# Substitutions in a minibinder against an ArsR-type protein

The target is an HTH ArsR-type domain-containing protein, or possibly one domain of it. Its binding site is mostly helical, with a hydrophobic surface bordered by arginines and acidic residues.

Target sequence: MKIDDAAARLEALGNPTRLRIYRALVRAGHAGMPVGRLQDRLRIPASTLSHHVKALVSVGLISQVREGTTLICHAQYDTMQGLVDFLAAECCADETECKEAKTAA

The starting binder has 68 residues in three helices: MSWERARRLIEASRRTLRRLRRAGRITELAERGARALFEAYYIALMRLDGASEEEIERAWREFDEARR

All complexes here are computer models, so every binding outcome is a prediction, not a measurement. Substitutions are in the binder, and each design is built from and compared with the current lead, the best design so far.

## Design 1: A to G at position 34, F to V at position 38

In binder helix 2, A34 grazes target L10, and F38 has no lasting target contact. The pair is predicted to improve binding and is carried forward. G34 stays near target L10, and V38 brushes target L87. Smaller residues may help the helix settle, though neither substitution is tested alone.

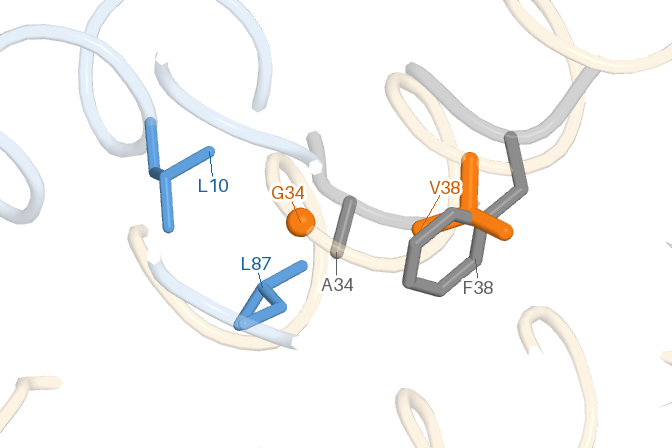
Substitutions to G34 and V38 near target L10 and L87, with old side chains gray, new ones orange and target residues blue. Throughout, dashed lines are the polar contacts of just the one model drawn; the description keeps to bonds found in a majority of the models.

## Design 2: L to Y at position 17, G to I at position 34

Binder L17 rests against target L87, while G34 skims target L10. The substitutions are computed to be strongly unfavorable. No reliable binding arrangement emerges, perhaps because the added bulk crowds this hydrophobic patch.

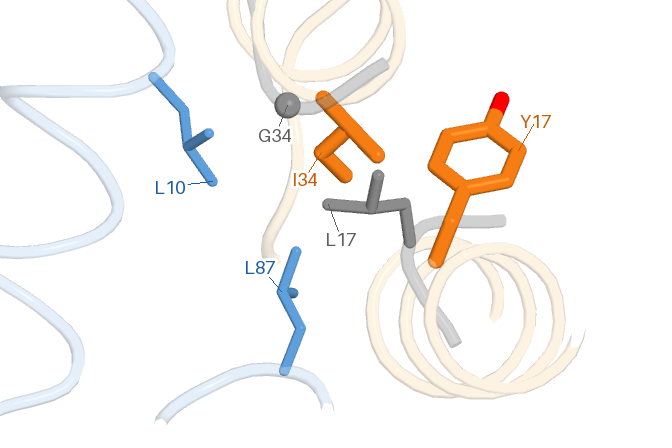
Substitutions to Y17 and I34, with target L10 and L87.

## Design 3: G to A at position 34, A to P at position 44

Binder G34 lies just within reach of target L10, and A44 meets target Y77. Predicted binding is severely impaired, and the binder cannot be placed with confidence. The starting binder tolerates A34, so the likelier cause is proline breaking the backbone hydrogen bonding of helix 2.

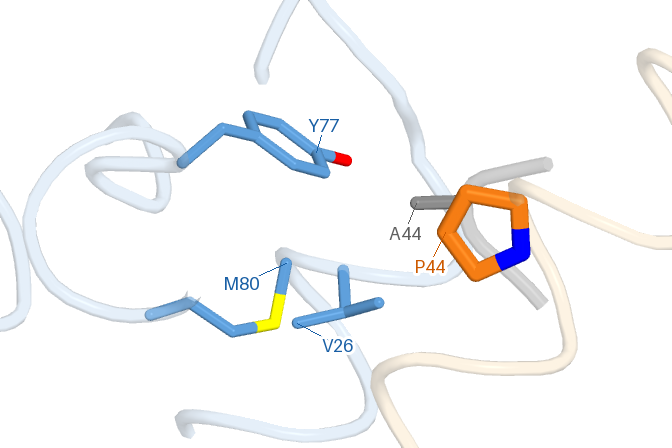
The substitution to P44, with target V26, Y77 and M80.

## Design 4: I to P at position 43, E to Y at position 53, R to N at position 67

Binder I43 contacts target V26, E53 forms a salt bridge with target R27, and R67 sits near the like-charged target R23. This set is computed to be highly unfavorable. The binder shifts, and none of the new residues holds a target contact. Both a helix-distorting proline and the lost charge pair could contribute.

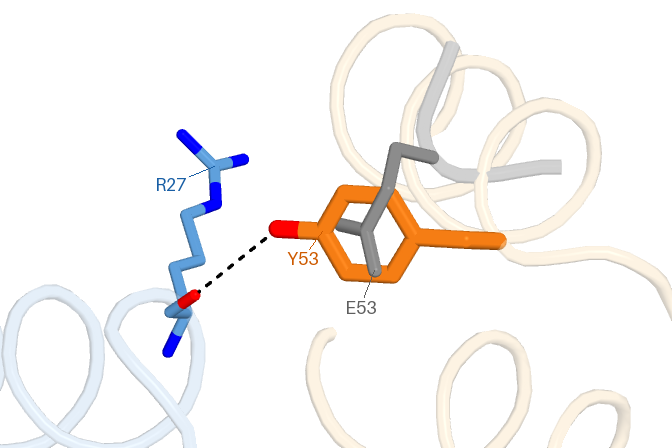
The substitution to Y53 near target R27, with the old binder overlaid on the new pose.

## Design 5: Y to L at position 41, I to L at position 56

Binder Y41 lies across target M80, Q81 and V84, hydrogen bonding to Q81, while I56 grazes target R27. The model predicts greatly impaired binding. L41 retains target M80 and V84 but loses Q81, and L56 makes no stable contact. Tyrosine's reach and hydroxyl probably suit this partly polar patch.

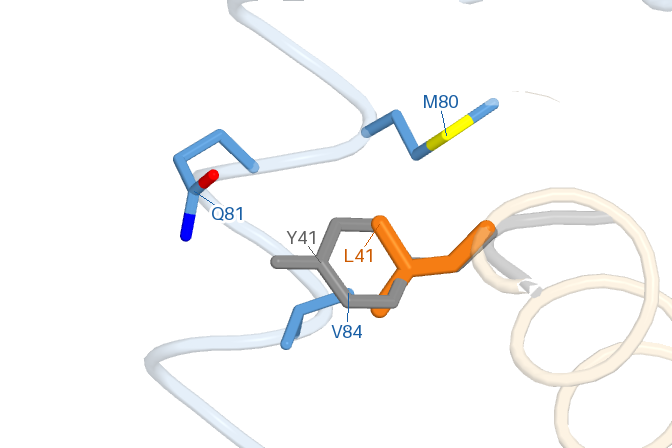
The substitution to L41, with target M80, Q81 and V84.

## Design 6: L to Q at position 45, L to A at position 48

Neither of these helix 2 leucines engages the target. Replacing them is computed to be favorable, and this design becomes the current lead. The new residues also stay off the interface, while binder L20 gains contact with target E90. Removing unused hydrophobic surface may help, but the contacts offer no clear explanation.

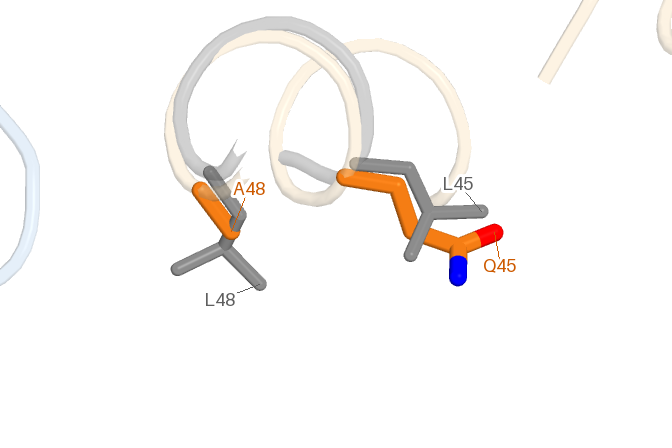
Substitutions to Q45 and A48, with no target residue close enough to show.

## Design 7: R to Q at position 35, R to E at position 47, A to R at position 66

Binder R47 lies against target R27 and G29 and hydrogen bonds to the R27 backbone. Binder R35 and A66 have no regular target partners. The combination is predicted to impair binding. Only E47 reaches the target, skimming V26 through G29, and glutamate's inability to donate that hydrogen bond may be the cost.

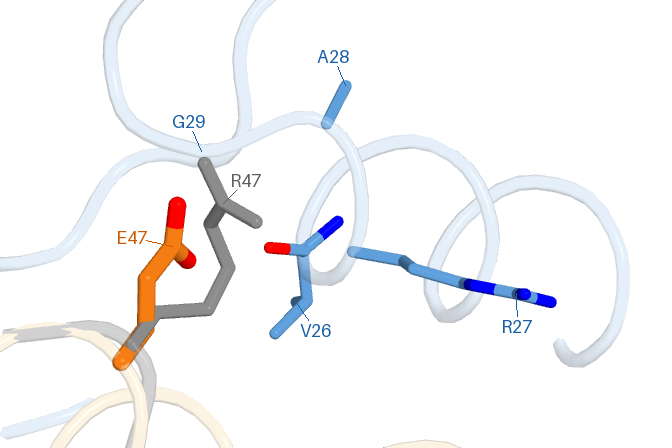
The substitution to E47, with target V26 through G29.

## Design 8: A to S at position 36, L to A at position 37, E to F at position 57

Binder A36 meets target L19, L37 nestles among target L10, L13, M80 and L83, and E57 brushes target R27. The computed effect is very unfavorable, with no dependable placement of the binder. Shortening L37 plausibly hollows out the hydrophobic center, although the other substitutions may contribute.

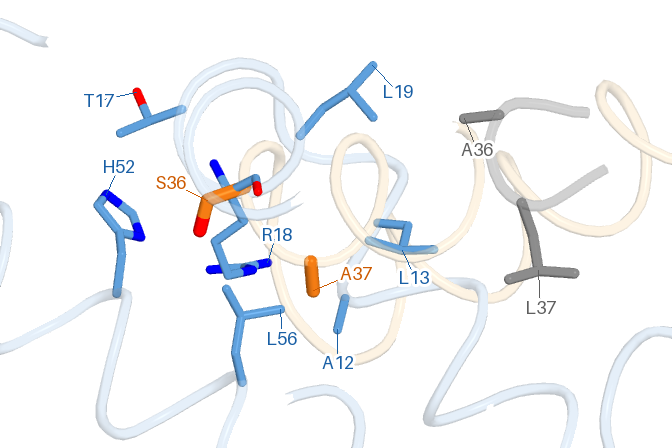
Substitutions to A37 and S36 overlaid on the earlier pose, with target residues including L13 and L19.

## Design 9: R to E at position 47, A to R at position 66

In the current lead, R47 hydrogen bonds to the backbone of target R27, and A66 is off the interface. Binding is predicted to be impaired. E47 only grazes target R27, R66 finds no partner, and binder E39 loses its salt bridge to target R23. Design 7's setback therefore seems not to require Q35.

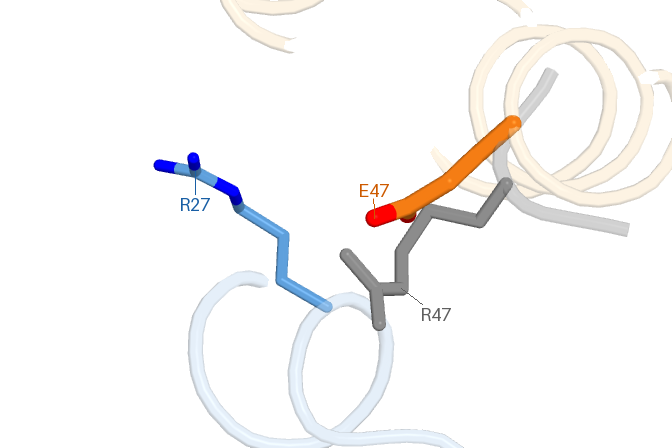
The substitution to E47 near target R27, with the old binder overlaid on the new pose.

## Design 10: L to P at position 20, R to F at position 25

Binder L20 leans on target F86 and E90, and loop residue R25 on target I3. These substitutions are computed to be sharply unfavorable, leaving the binder's position uncertain. Proline may distort helix 1, but its effect cannot be separated from the loop change.

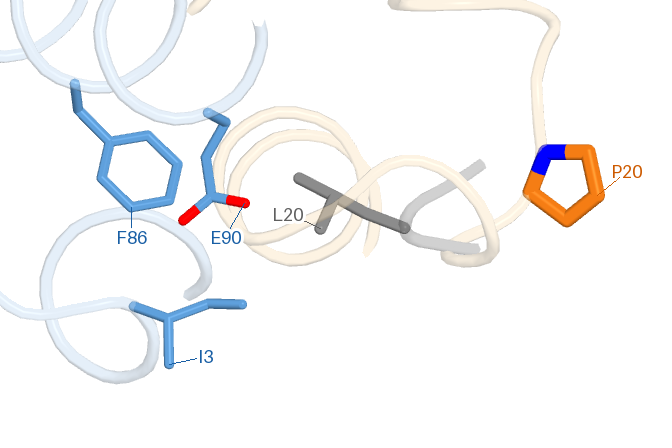
The substitution to P20 overlaid on the earlier pose, with target I3, F86 and E90.

## Design 11: R to Y at position 15, Y to L at position 41

Binder R15 has no persistent target contact, whereas Y41 engages target M80, Q81 and V84. A large impairment of binding is predicted. Y15 reaches target E97, but L41 again loses target Q81. The shared result with design 5 points toward position 41.

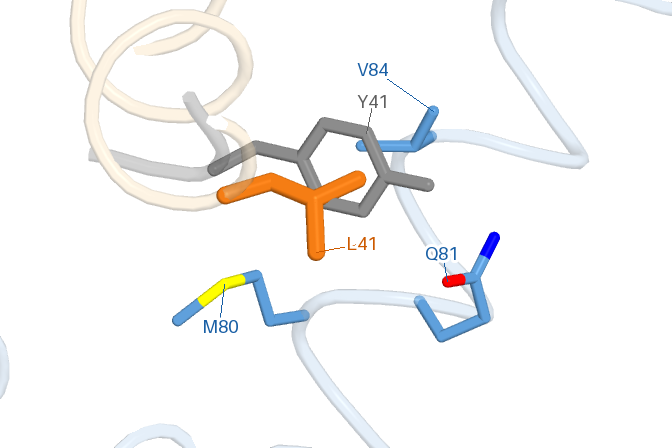
The substitution to L41 beside target M80, Q81 and V84.

## Design 12: T to V at position 16, L to K at position 29

Binder T16 touches target E90, and L29 covers target E11 and G14. The pair is computed to be unfavorable. V16 adds target C91 and K29 adds target N15, but the lysine also approaches target R18. Repulsion between these positive charges may outweigh the extra packing.

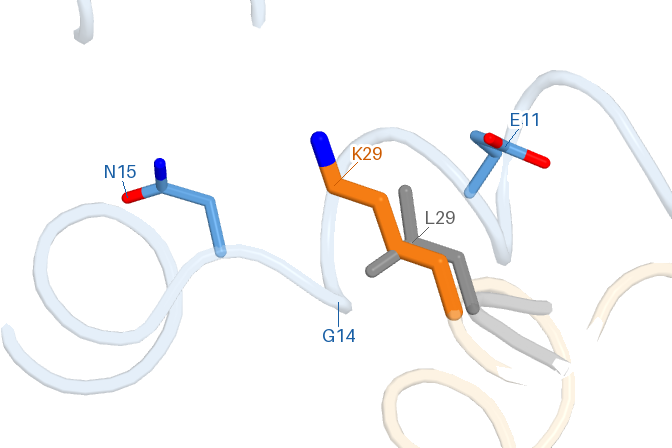
The substitution to K29, with target E11, G14 and N15.

## Design 13: R to Y at position 8, E to T at position 39

Binder R8 lacks a target partner, while E39 forms a salt bridge with target R23. The changes are predicted to impair binding greatly. Neither new residue holds on to the target, and binder A40, I43 and A44 each lose a contact. Looser helix 2 packing may matter alongside the missing bridge.

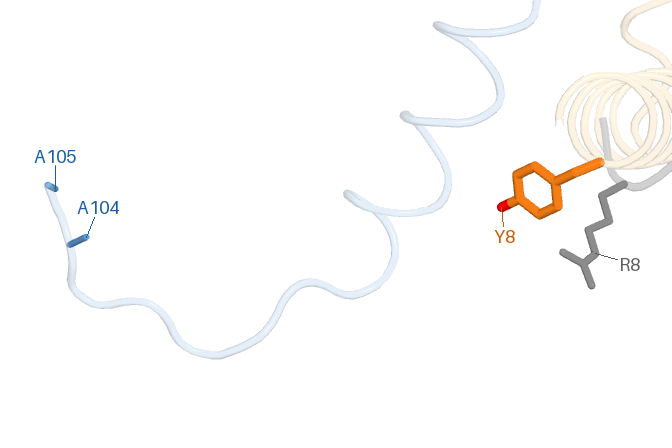
The substitution to Y8, with target A104 and A105.

## Design 14: Y to E at position 42, R to E at position 47, A to R at position 66

Binder Y42 and A66 make no sustained target contact, while R47 engages target R27 and G29. This combination is computed to be strongly favorable and becomes the current lead. None of the new residues contacts the target steadily. However, binder W60 gains target V26 and R27, and L37 trades target M80 for Y22. Binder E39 loses its salt bridge, which thus appears dispensable.

Only E42 distinguishes this from design 9, so it accounts for the turnaround in this background. It presumably acts indirectly, perhaps by altering how the binder's helices sit together.

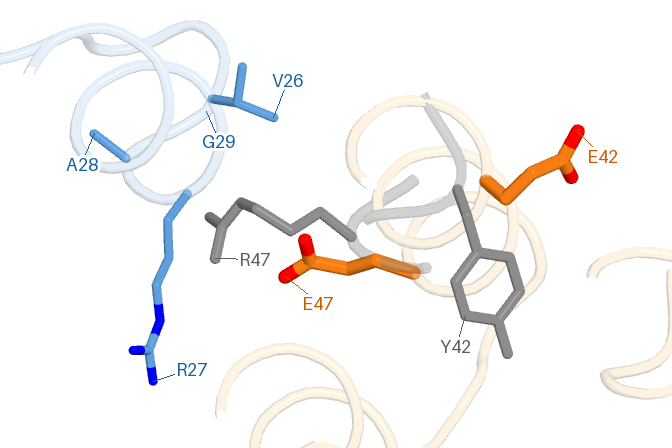
Substitutions to E47 and E42, with target V26 through G29.

## Design 15: G to D at position 33, L to F at position 37

Binder G33 skims target L10, L13 and G14, and L37 fits among target L10, L13, Y22 and L83. The prediction is for heavily impaired binding. The binder moves, with D33 against target G14 and L19, and F37 against target L13, Y22, M80, L83 and V84. The larger side chains probably push helix 2 out of its close fit.

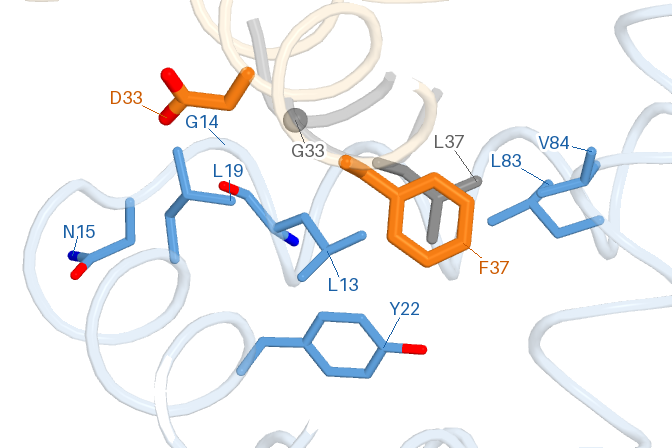
Substitutions to F37 and D33, with target residues including G14, Y22 and L83.

## Design 16: T to V at position 16, G to P at position 34, W to F at position 60

Binder T16 meets target E90, G34 grazes target L10, and W60 spans target R23, V26 and R27. Together the substitutions are computed to be highly unfavorable, and no trustworthy complex results. Proline within helix 2 is a likely cause, though the smaller ring at position 60 could also matter.

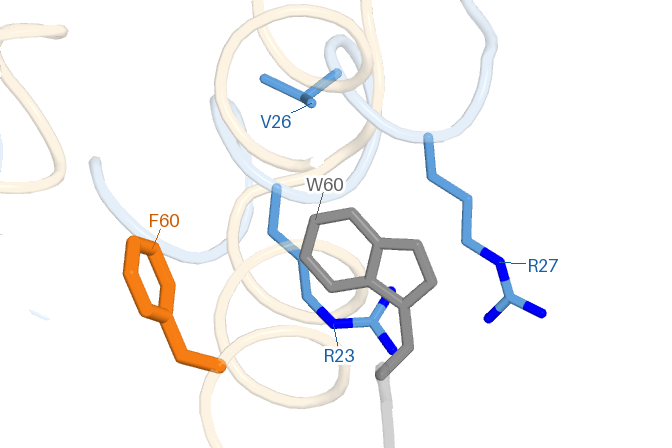
The substitution to F60 overlaid on the earlier pose, with target R23, V26 and R27.

## Design 17: G to R at position 33, D to E at position 64

Binder G33 lightly contacts target L10, L13 and G14, while D64 forms a salt bridge with target R23. Modeled binding is severely impaired, with no well-defined placement. As design 15 also suggests, position 33 may lack room for a charged side chain, though neither design isolates it.

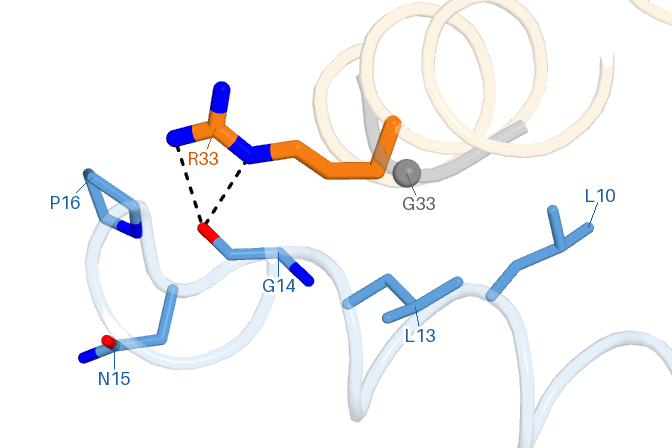
The substitution to R33, with target L10 and L13 through P16.

## Design 18: V to F at position 38, E to Y at position 42, R to A at position 66

Binder V38 brushes target L87, and E42 and R66 lie off the interface. Restoring the starting residues is computed to be very unfavorable. Of the three, only F38 contacts the target, at V84 and L87, while binder F63 loses target L19 and R23. This fits an indirect benefit from E42, although the other reversions may contribute.

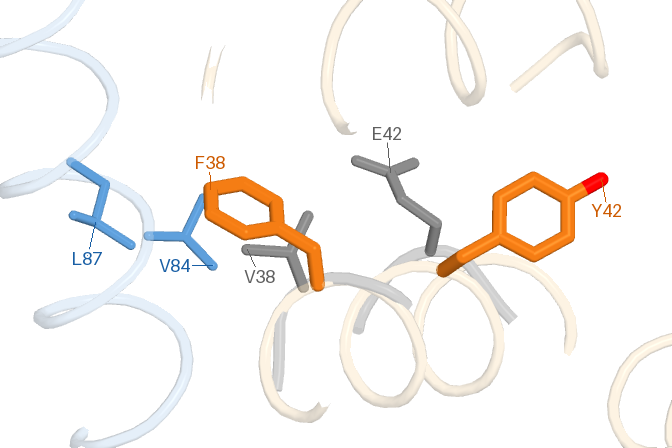
Substitutions to F38 and Y42, with target V84 and L87.

## Design 19: L to H at position 20, F to Q at position 63

Binder L20 rests on target E90, and F63 on target L19 and R23. The pair is predicted to impair binding substantially. H20 contacts target I3 instead, and Q63 scarcely reaches target R23. The more polar residues probably give up useful nonpolar packing on both flanks.

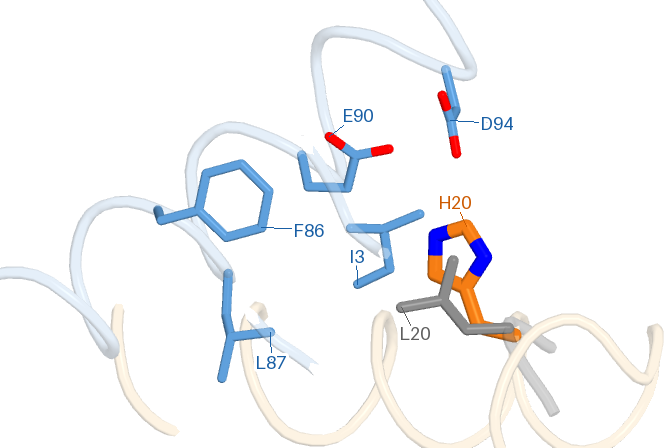
The substitution to H20, with target residues including I3 and E90.

## The final design and what the predictions favor

Design 14 is the best overall, with predicted binding much improved over the start. It carries G34, V38, E42, Q45, E47, A48 and R66.

Final sequence: MSWERARRLIEASRRTLRRLRRAGRITELAERGGRALVEAYEIAQMEADGASEEEIERAWREFDERRR

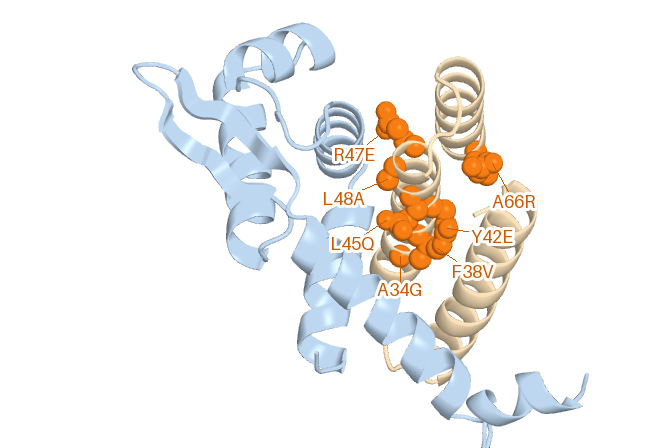
The final complex, with the target pale blue, the binder pale orange and side chains that differ from the start as orange spheres.

The predictions favor a closely fitting helix 2, with leucine at binder position 37 among target L10, L13, Y22 and L83, tyrosine at 41 hydrogen bonding to target Q81, and small residues at 33 and 34. Binder leucines 17, 20 and 29 extend the packing. On helix 3, aromatic W60 and F63 cover target L19, R23, V26 and R27, while the binder's acidic E57 and D64 pair with target R27 and R23, respectively. Away from the interface, the models favor glutamate at 42 and less hydrophobic residues at 45 and 48.

The predictions argue against prolines within helices, extra bulk at 33, 34 or 37, a shortened side chain at 37 or 41, and positive charge near target R18. Because the substitutions come in groups, most of these single-position preferences remain inferences.